# Interface edits in an antibody Fv designed against GroES

The target was the bacterial co-chaperonin GroES.

Target sequence: MGLKPLNDRVIVQRKEEEEKTAGGIYIPDSAKEKPQNGVVLAAGPECKTVKDGDIVLFAKYAGSEFSMDGDELIIMREDDILGVFA

Starting Fv, numbered sequentially along each chain: VH: EVQLVESGGGLVQPGGSLRLSCAASGFIFKIYTMNWVRQAPGKGLEWVGEIGPLYYKFTTHYAESVKGRFTISRDDSKNSLYLQMNSLKTEDTAVYYCARGHNPEFYSPYNKNYDMPWGQGTTVTVSS VL: DIVMTQTPLSLSVTPGQPASISCKSSQSLVNSNGRTGLNWVLQKPGQSPQRLIYEASNRASGVPDRFSGSGSGTDFTLKISRVEAEDVGVYYCMQDLRGLTFGQGTKLEIK

All structures and outcomes below were computed, and none was measured.

## Heavy-chain K30R and F106Y, light-chain N33R

Predicted affinity fell sharply with heavy-chain K30R and F106Y plus light-chain N33R. Heavy-chain K30 had contacted target M1 and L41, hydrogen-bonded to the L41 backbone and paired with target D52. Arginine's broader tip may have fitted poorly, but no edit was isolated and no reliable complex emerged.

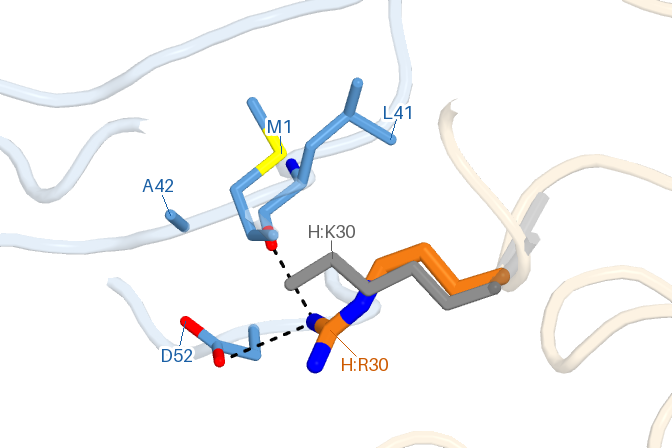
Heavy-chain K30R (old side chain gray, new orange) with target M1, L41 and D52 (blue). Here and below, any dashes link polar atoms that lie close in one sampled model; the text goes by what most predictions agree on, which may be fewer bonds.

## Heavy-chain I31V and F106S

With heavy-chain I31V and F106S, the Fv was predicted to bind far more weakly. I31 had rested against target L41 and D71, while heavy-chain F106 had grazed target Q13 and R14. Both edits removed nonpolar surface, possibly explaining why the variant lacked a dependable placement.

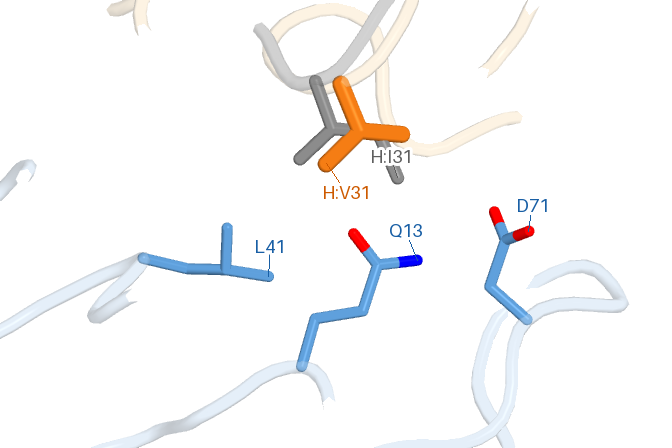
Heavy-chain I31V with target Q13, L41 and D71.

## Heavy-chain Y32F, light-chain R35Y

Heavy-chain Y32F with light-chain R35Y was predicted to diminish binding greatly, leaving the binding mode uncertain. Phenylalanine lacked the hydroxyl for Y32's hydrogen bond to target D71. Light-chain R35 had made no stable contact, so the hydroxyl was the likelier loss.

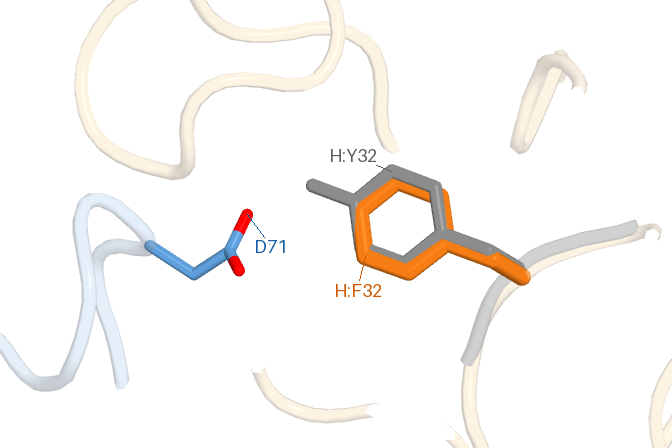
Heavy-chain Y32F, overlaid on the template pose, with target D71.

## Heavy-chain I28F, S108K and K112V

Predicted affinity was much lower after heavy-chain I28F, S108K and K112V. I28 had nestled among target M68, D71 and L73, whereas the other positions had little or no contact. A rigid ring may have been too bulky, though no trustworthy complex confirmed this.

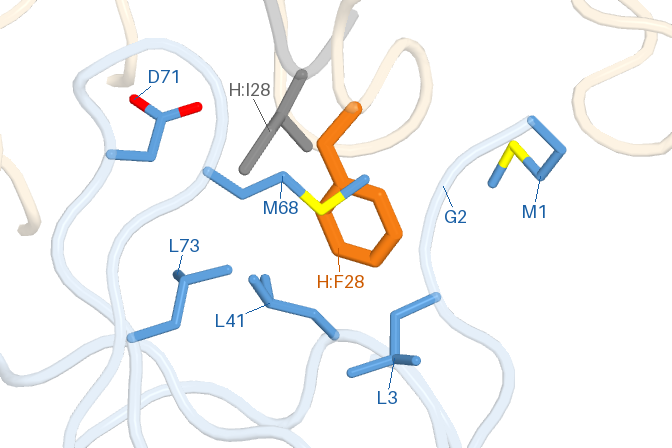
Heavy-chain I28F with target L41, M68, D71 and L73.

## Heavy-chain Y32F, Y110Q and K112R

Combining heavy-chain Y32F, Y110Q and K112R made predicted affinity fall steeply. The variant could not be placed reliably. Only Y32 had steadily engaged the target, again implicating its hydrogen bond to target D71.

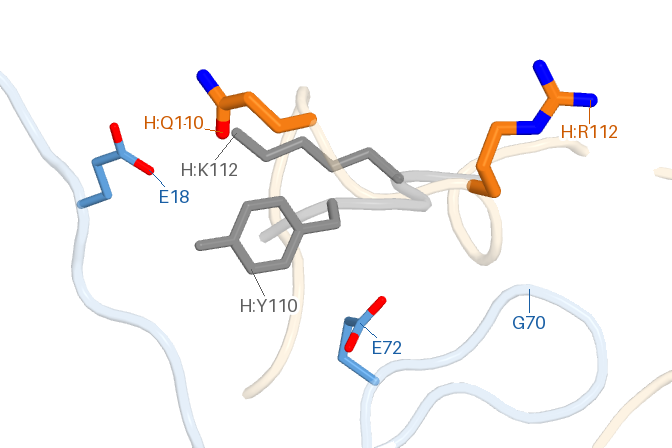
Heavy-chain K112R and Y110Q, overlaid on the template pose, with target E18, G70 and E72.

## Light-chain N33F

Light-chain N33F was predicted to boost binding, and this variant replaced the starting design as the template. Unlike the disengaged asparagine, the ring lay against target E16, E17 and E18, plausibly on their aliphatic portions. Heavy-chain F106 gained packing with target Q13, R14 and V39, although heavy-chain E105 lost its salt bridge to target K15.

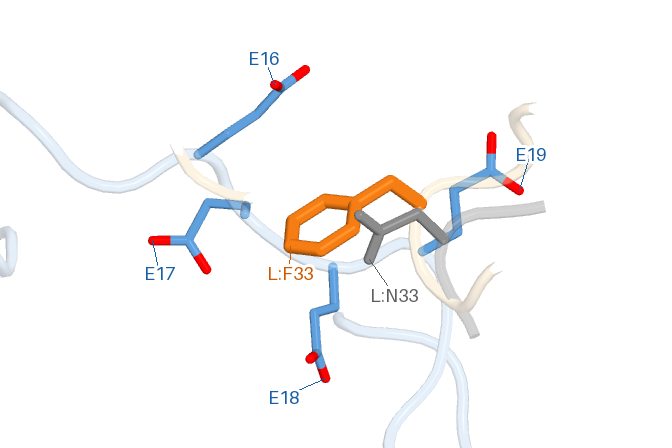
Light-chain N33F in the new pose, with target E16, E17 and E18.

## Heavy-chain I31L, H102R and N111S

Predicted affinity rose with heavy-chain I31L, H102R and N111S, and all were carried forward. L31 reached target Q13 while retaining L41 and D71. Heavy-chain S111 hydrogen-bonded to target D71, whereas R102 made no stable contact. The salt bridge to target K15 also returned, and no single edit could be credited.

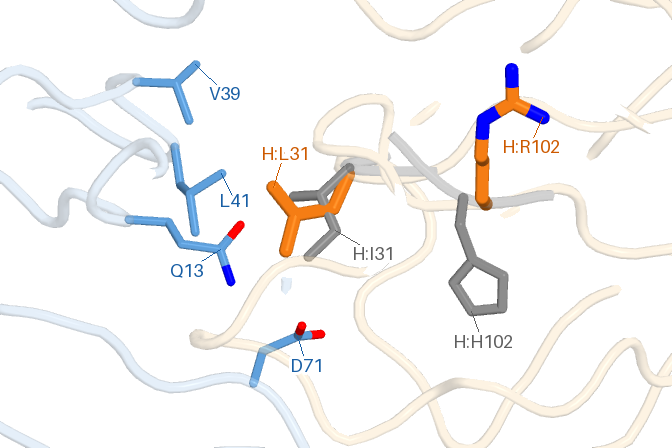
Heavy-chain I31L and H102R with target Q13, V39, L41 and D71.

## Heavy-chain L54R

The heavy-chain L54R variant was predicted to bind much more weakly and had no well-defined placement. This CDR-H2 leucine had covered target D52 and G53. Despite the nearby acid, the surface apparently suited compact nonpolar packing better than a long cation.

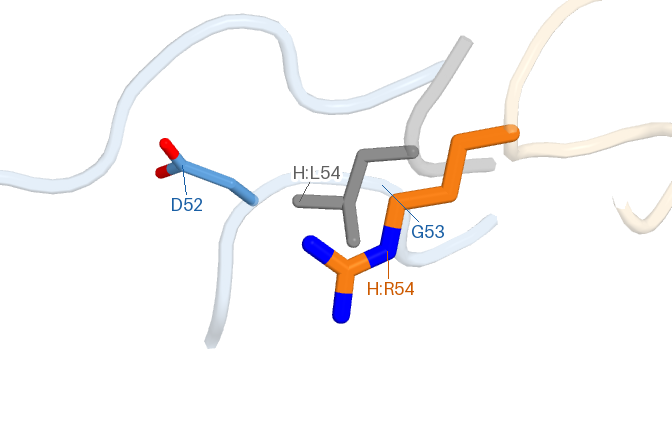
Heavy-chain L54R with target D52 and G53.

## Heavy-chain L31I, N103P and S111N

Heavy-chain L31I, N103P and S111N gave far lower predicted affinity and no reliable complex. Two edits restored previously tolerated residues, casting suspicion on proline, which restricted the CDR-H3 backbone and could not reproduce N103's hydrogen bond to target Q13.

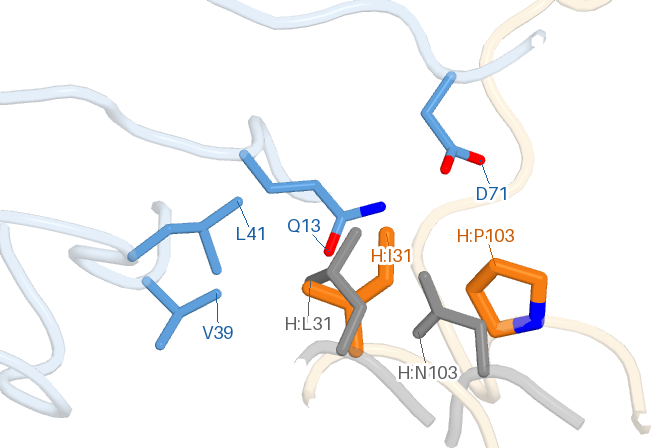
Heavy-chain L31I and N103P with target Q13, V39, L41 and D71.

## Heavy-chain G26R, Y32K and L54S

Together, heavy-chain G26R, Y32K and L54S were predicted to diminish binding severely. The resulting geometry was uncertain. Removing the tyrosine bonded to target D71, or the leucine covering target D52 and G53, could each have contributed.

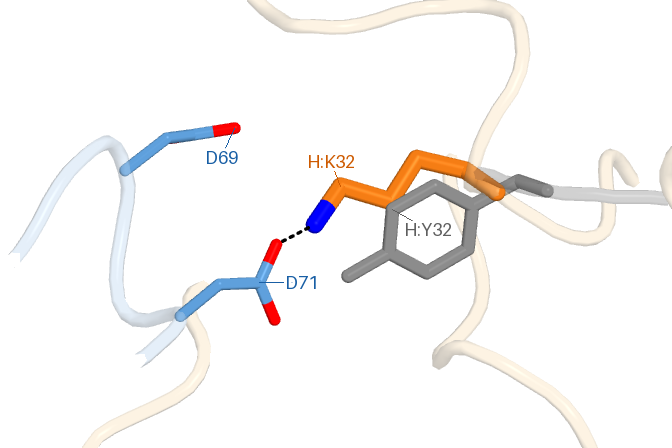
Heavy-chain Y32K with target D69 and D71.

## Heavy-chain I28E

Heavy-chain I28E alone lowered predicted affinity drastically, with no credible placement. Isoleucine had packed against target M68. Glutamate probably sacrificed that hydrophobic contact while bringing negative charge near target D69 and D71.

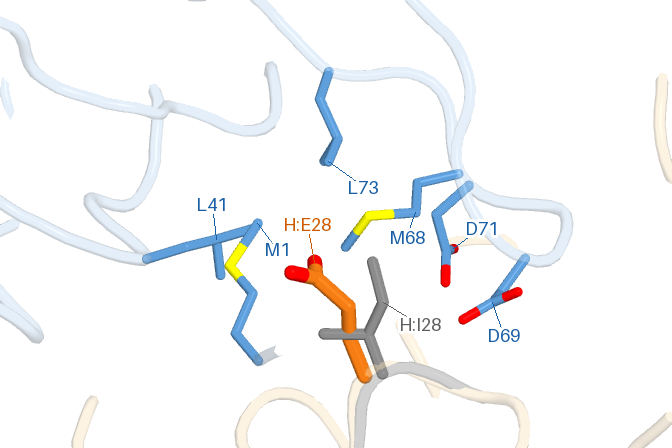
Heavy-chain I28E, overlaid on the template pose, with target M68, D69 and D71.

## Heavy-chain Y110N

Predicted affinity fell markedly with heavy-chain Y110N. The tyrosine had lain against target R14 and K15 and formed backbone hydrogen bonds with target Q13 and E72; asparagine held no lasting contact. Neighboring heavy-chain P109 and S111 also lost contacts, suggesting that the ring braced this stretch of CDR-H3.

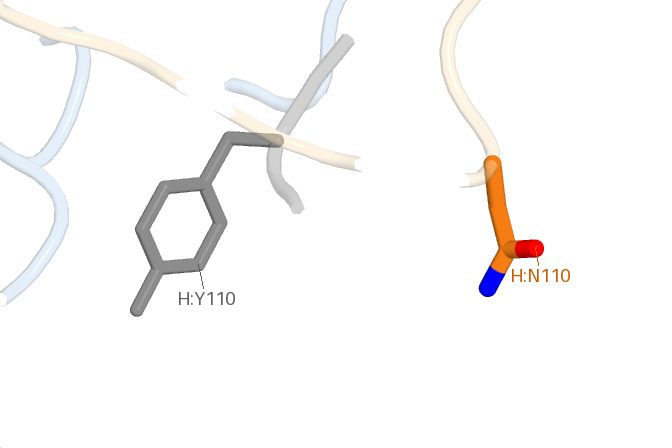
Heavy-chain Y110N, with the template overlaid on the new pose.

## Heavy-chain Y56E and F106L

The variant with heavy-chain Y56E and F106L was predicted to bind more tightly and became the template. Neither new residue steadily touched the target. Target D71 gained a hydrogen bond from heavy-chain N103 but lost one from heavy-chain N113, so the contacts left the improvement unexplained.

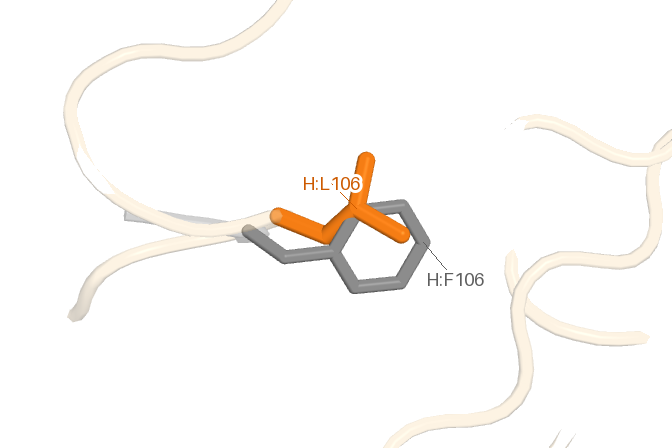
Close-up of heavy-chain F106L.

## Heavy-chain S111N, light-chain F33H

Predicted affinity was lower with heavy-chain S111N and light-chain F33H. Asparagine preserved the hydrogen bond to target D71, but histidine lost phenylalanine's packing against target E16 and E18. The more polar ring was a plausible cause, although heavy-chain contacts also rearranged.

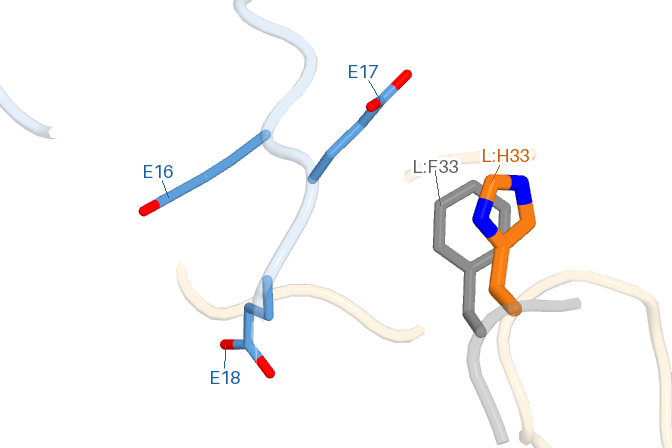
Light-chain F33H with target E16, E17 and E18.

## Heavy-chain S108F

Heavy-chain S108F was predicted to diminish binding. Both residues merely brushed target E16. Heavy-chain N103 lost its hydrogen bond to target D71, but other contacts formed, leaving the cause unclear.

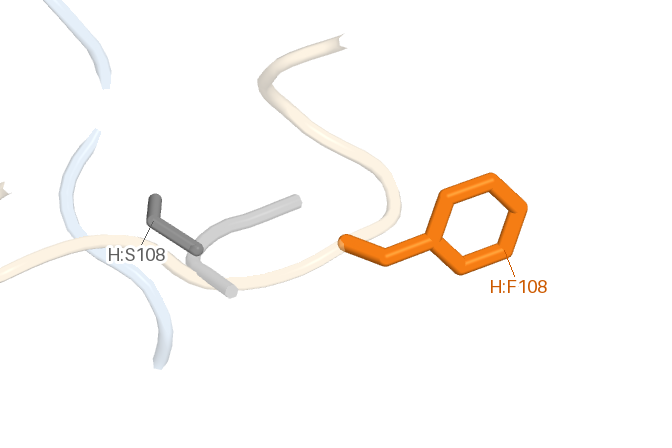
Heavy-chain S108F, with the template overlaid on the new pose.

## Heavy-chain E105D, light-chain F33N

Heavy-chain E105D with light-chain F33N left predicted affinity essentially unchanged, and the template was retained. Aspartate kept the salt bridge to target K15, and both new residues packed against and hydrogen-bonded to target E16. These polar contacts may have offset the missing ring.

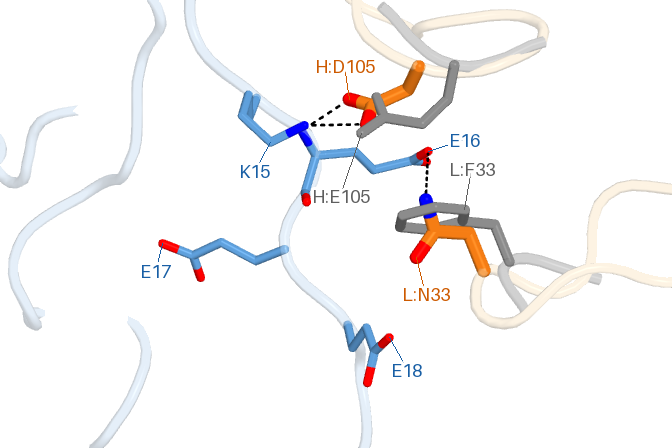
Light-chain F33N and heavy-chain E105D with target K15, E16, E17 and E18.

## Heavy-chain I28V and Y32N

After heavy-chain I28V and Y32N, predicted affinity was far lower. Valine only skimmed target L41 and M68, where isoleucine had packed, and asparagine lost the hydrogen bond to target D71. Both side chains were probably too short, and CDR-H3 lost polar contacts as well.

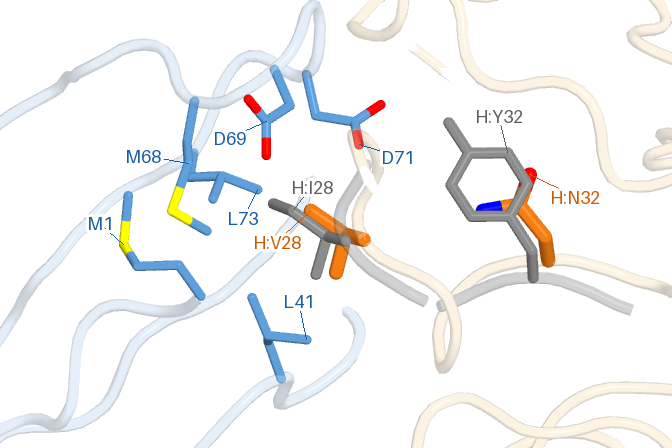
Heavy-chain I28V and Y32N with target L41, M68 and D71.

## Heavy-chain G101Q, light-chain R98E

Heavy-chain G101Q and light-chain R98E were predicted to boost binding and were kept. Neither position steadily contacted the target before or after, suggesting an indirect effect. The pose shifted: heavy-chain R102 formed a salt bridge with target D71 and heavy-chain E105 gained a backbone hydrogen bond with target E16, while heavy-chain N103 lost its bonds to target Q13 and D71.

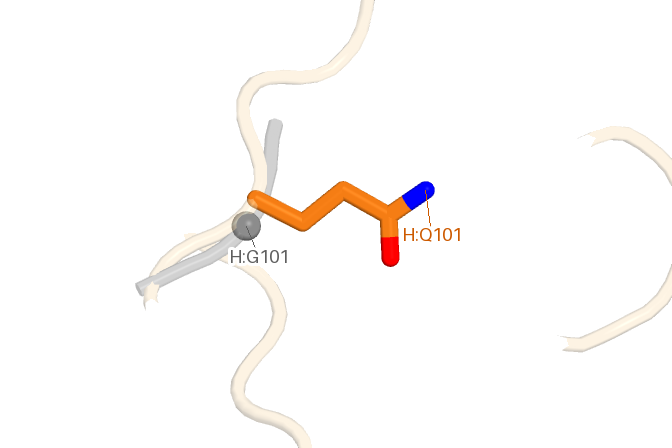
Close-up of heavy-chain G101Q.

## Final design and target preferences

The best design, predicted to bind far more tightly than the starting Fv, carried heavy-chain I31L, Y56E, G101Q, H102R, F106L and N111S with light-chain N33F and R98E.

Final sequence: VH: EVQLVESGGGLVQPGGSLRLSCAASGFIFKLYTMNWVRQAPGKGLEWVGEIGPLYEKFTTHYAESVKGRFTISRDDSKNSLYLQMNSLKTEDTAVYYCARQRNPELYSPYSKNYDMPWGQGTTVTVSS VL: DIVMTQTPLSLSVTPGQPASISCKSSQSLVNSFGRTGLNWVLQKPGQSPQRLIYEASNRASGVPDRFSGSGSGTDFTLKISRVEAEDVGVYYCMQDLEGLTFGQGTKLEIK

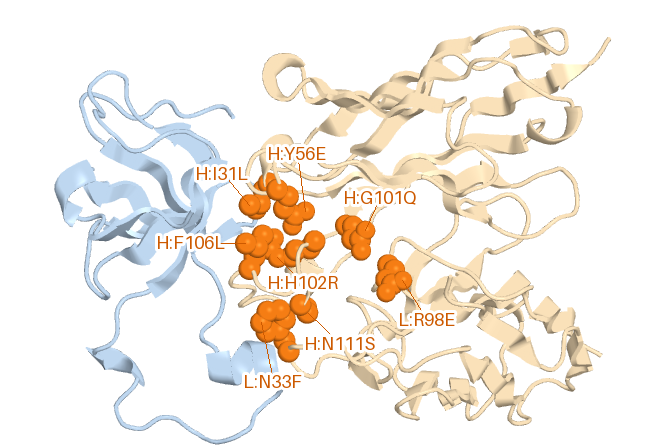
The final complex, with the target pale blue, the Fv pale orange and changed side chains as orange spheres.

The predictions favored an interface carried by the heavy chain. Medium-sized aliphatic residues suited heavy-chain positions 28 (against target M68), 31 (target Q13 and L41) and 54 (target D52 and G53), while heavy-chain K30 bonded to the target L41 backbone. Target D71 was best served by a hydrogen bond from heavy-chain Y32, joined in the final pose by a salt bridge from heavy-chain R102.

Elsewhere in CDR-H3, the models favored an acid at 105 facing target K15 and tyrosine at 110, which ended beside target E72. Heavy-chain Y55 and Y107 also made contacts but were never varied. Light-chain F33 helped when introduced, yet was replaceable alongside heavy-chain E105D and was not among the final contacts.

The predictions argued most directly against heavy-chain glutamate at 28, arginine at 54, asparagine at 110 and, less strongly, phenylalanine at 108. Every variant replacing heavy-chain Y32 also had far lower predicted affinity, although each carried other edits.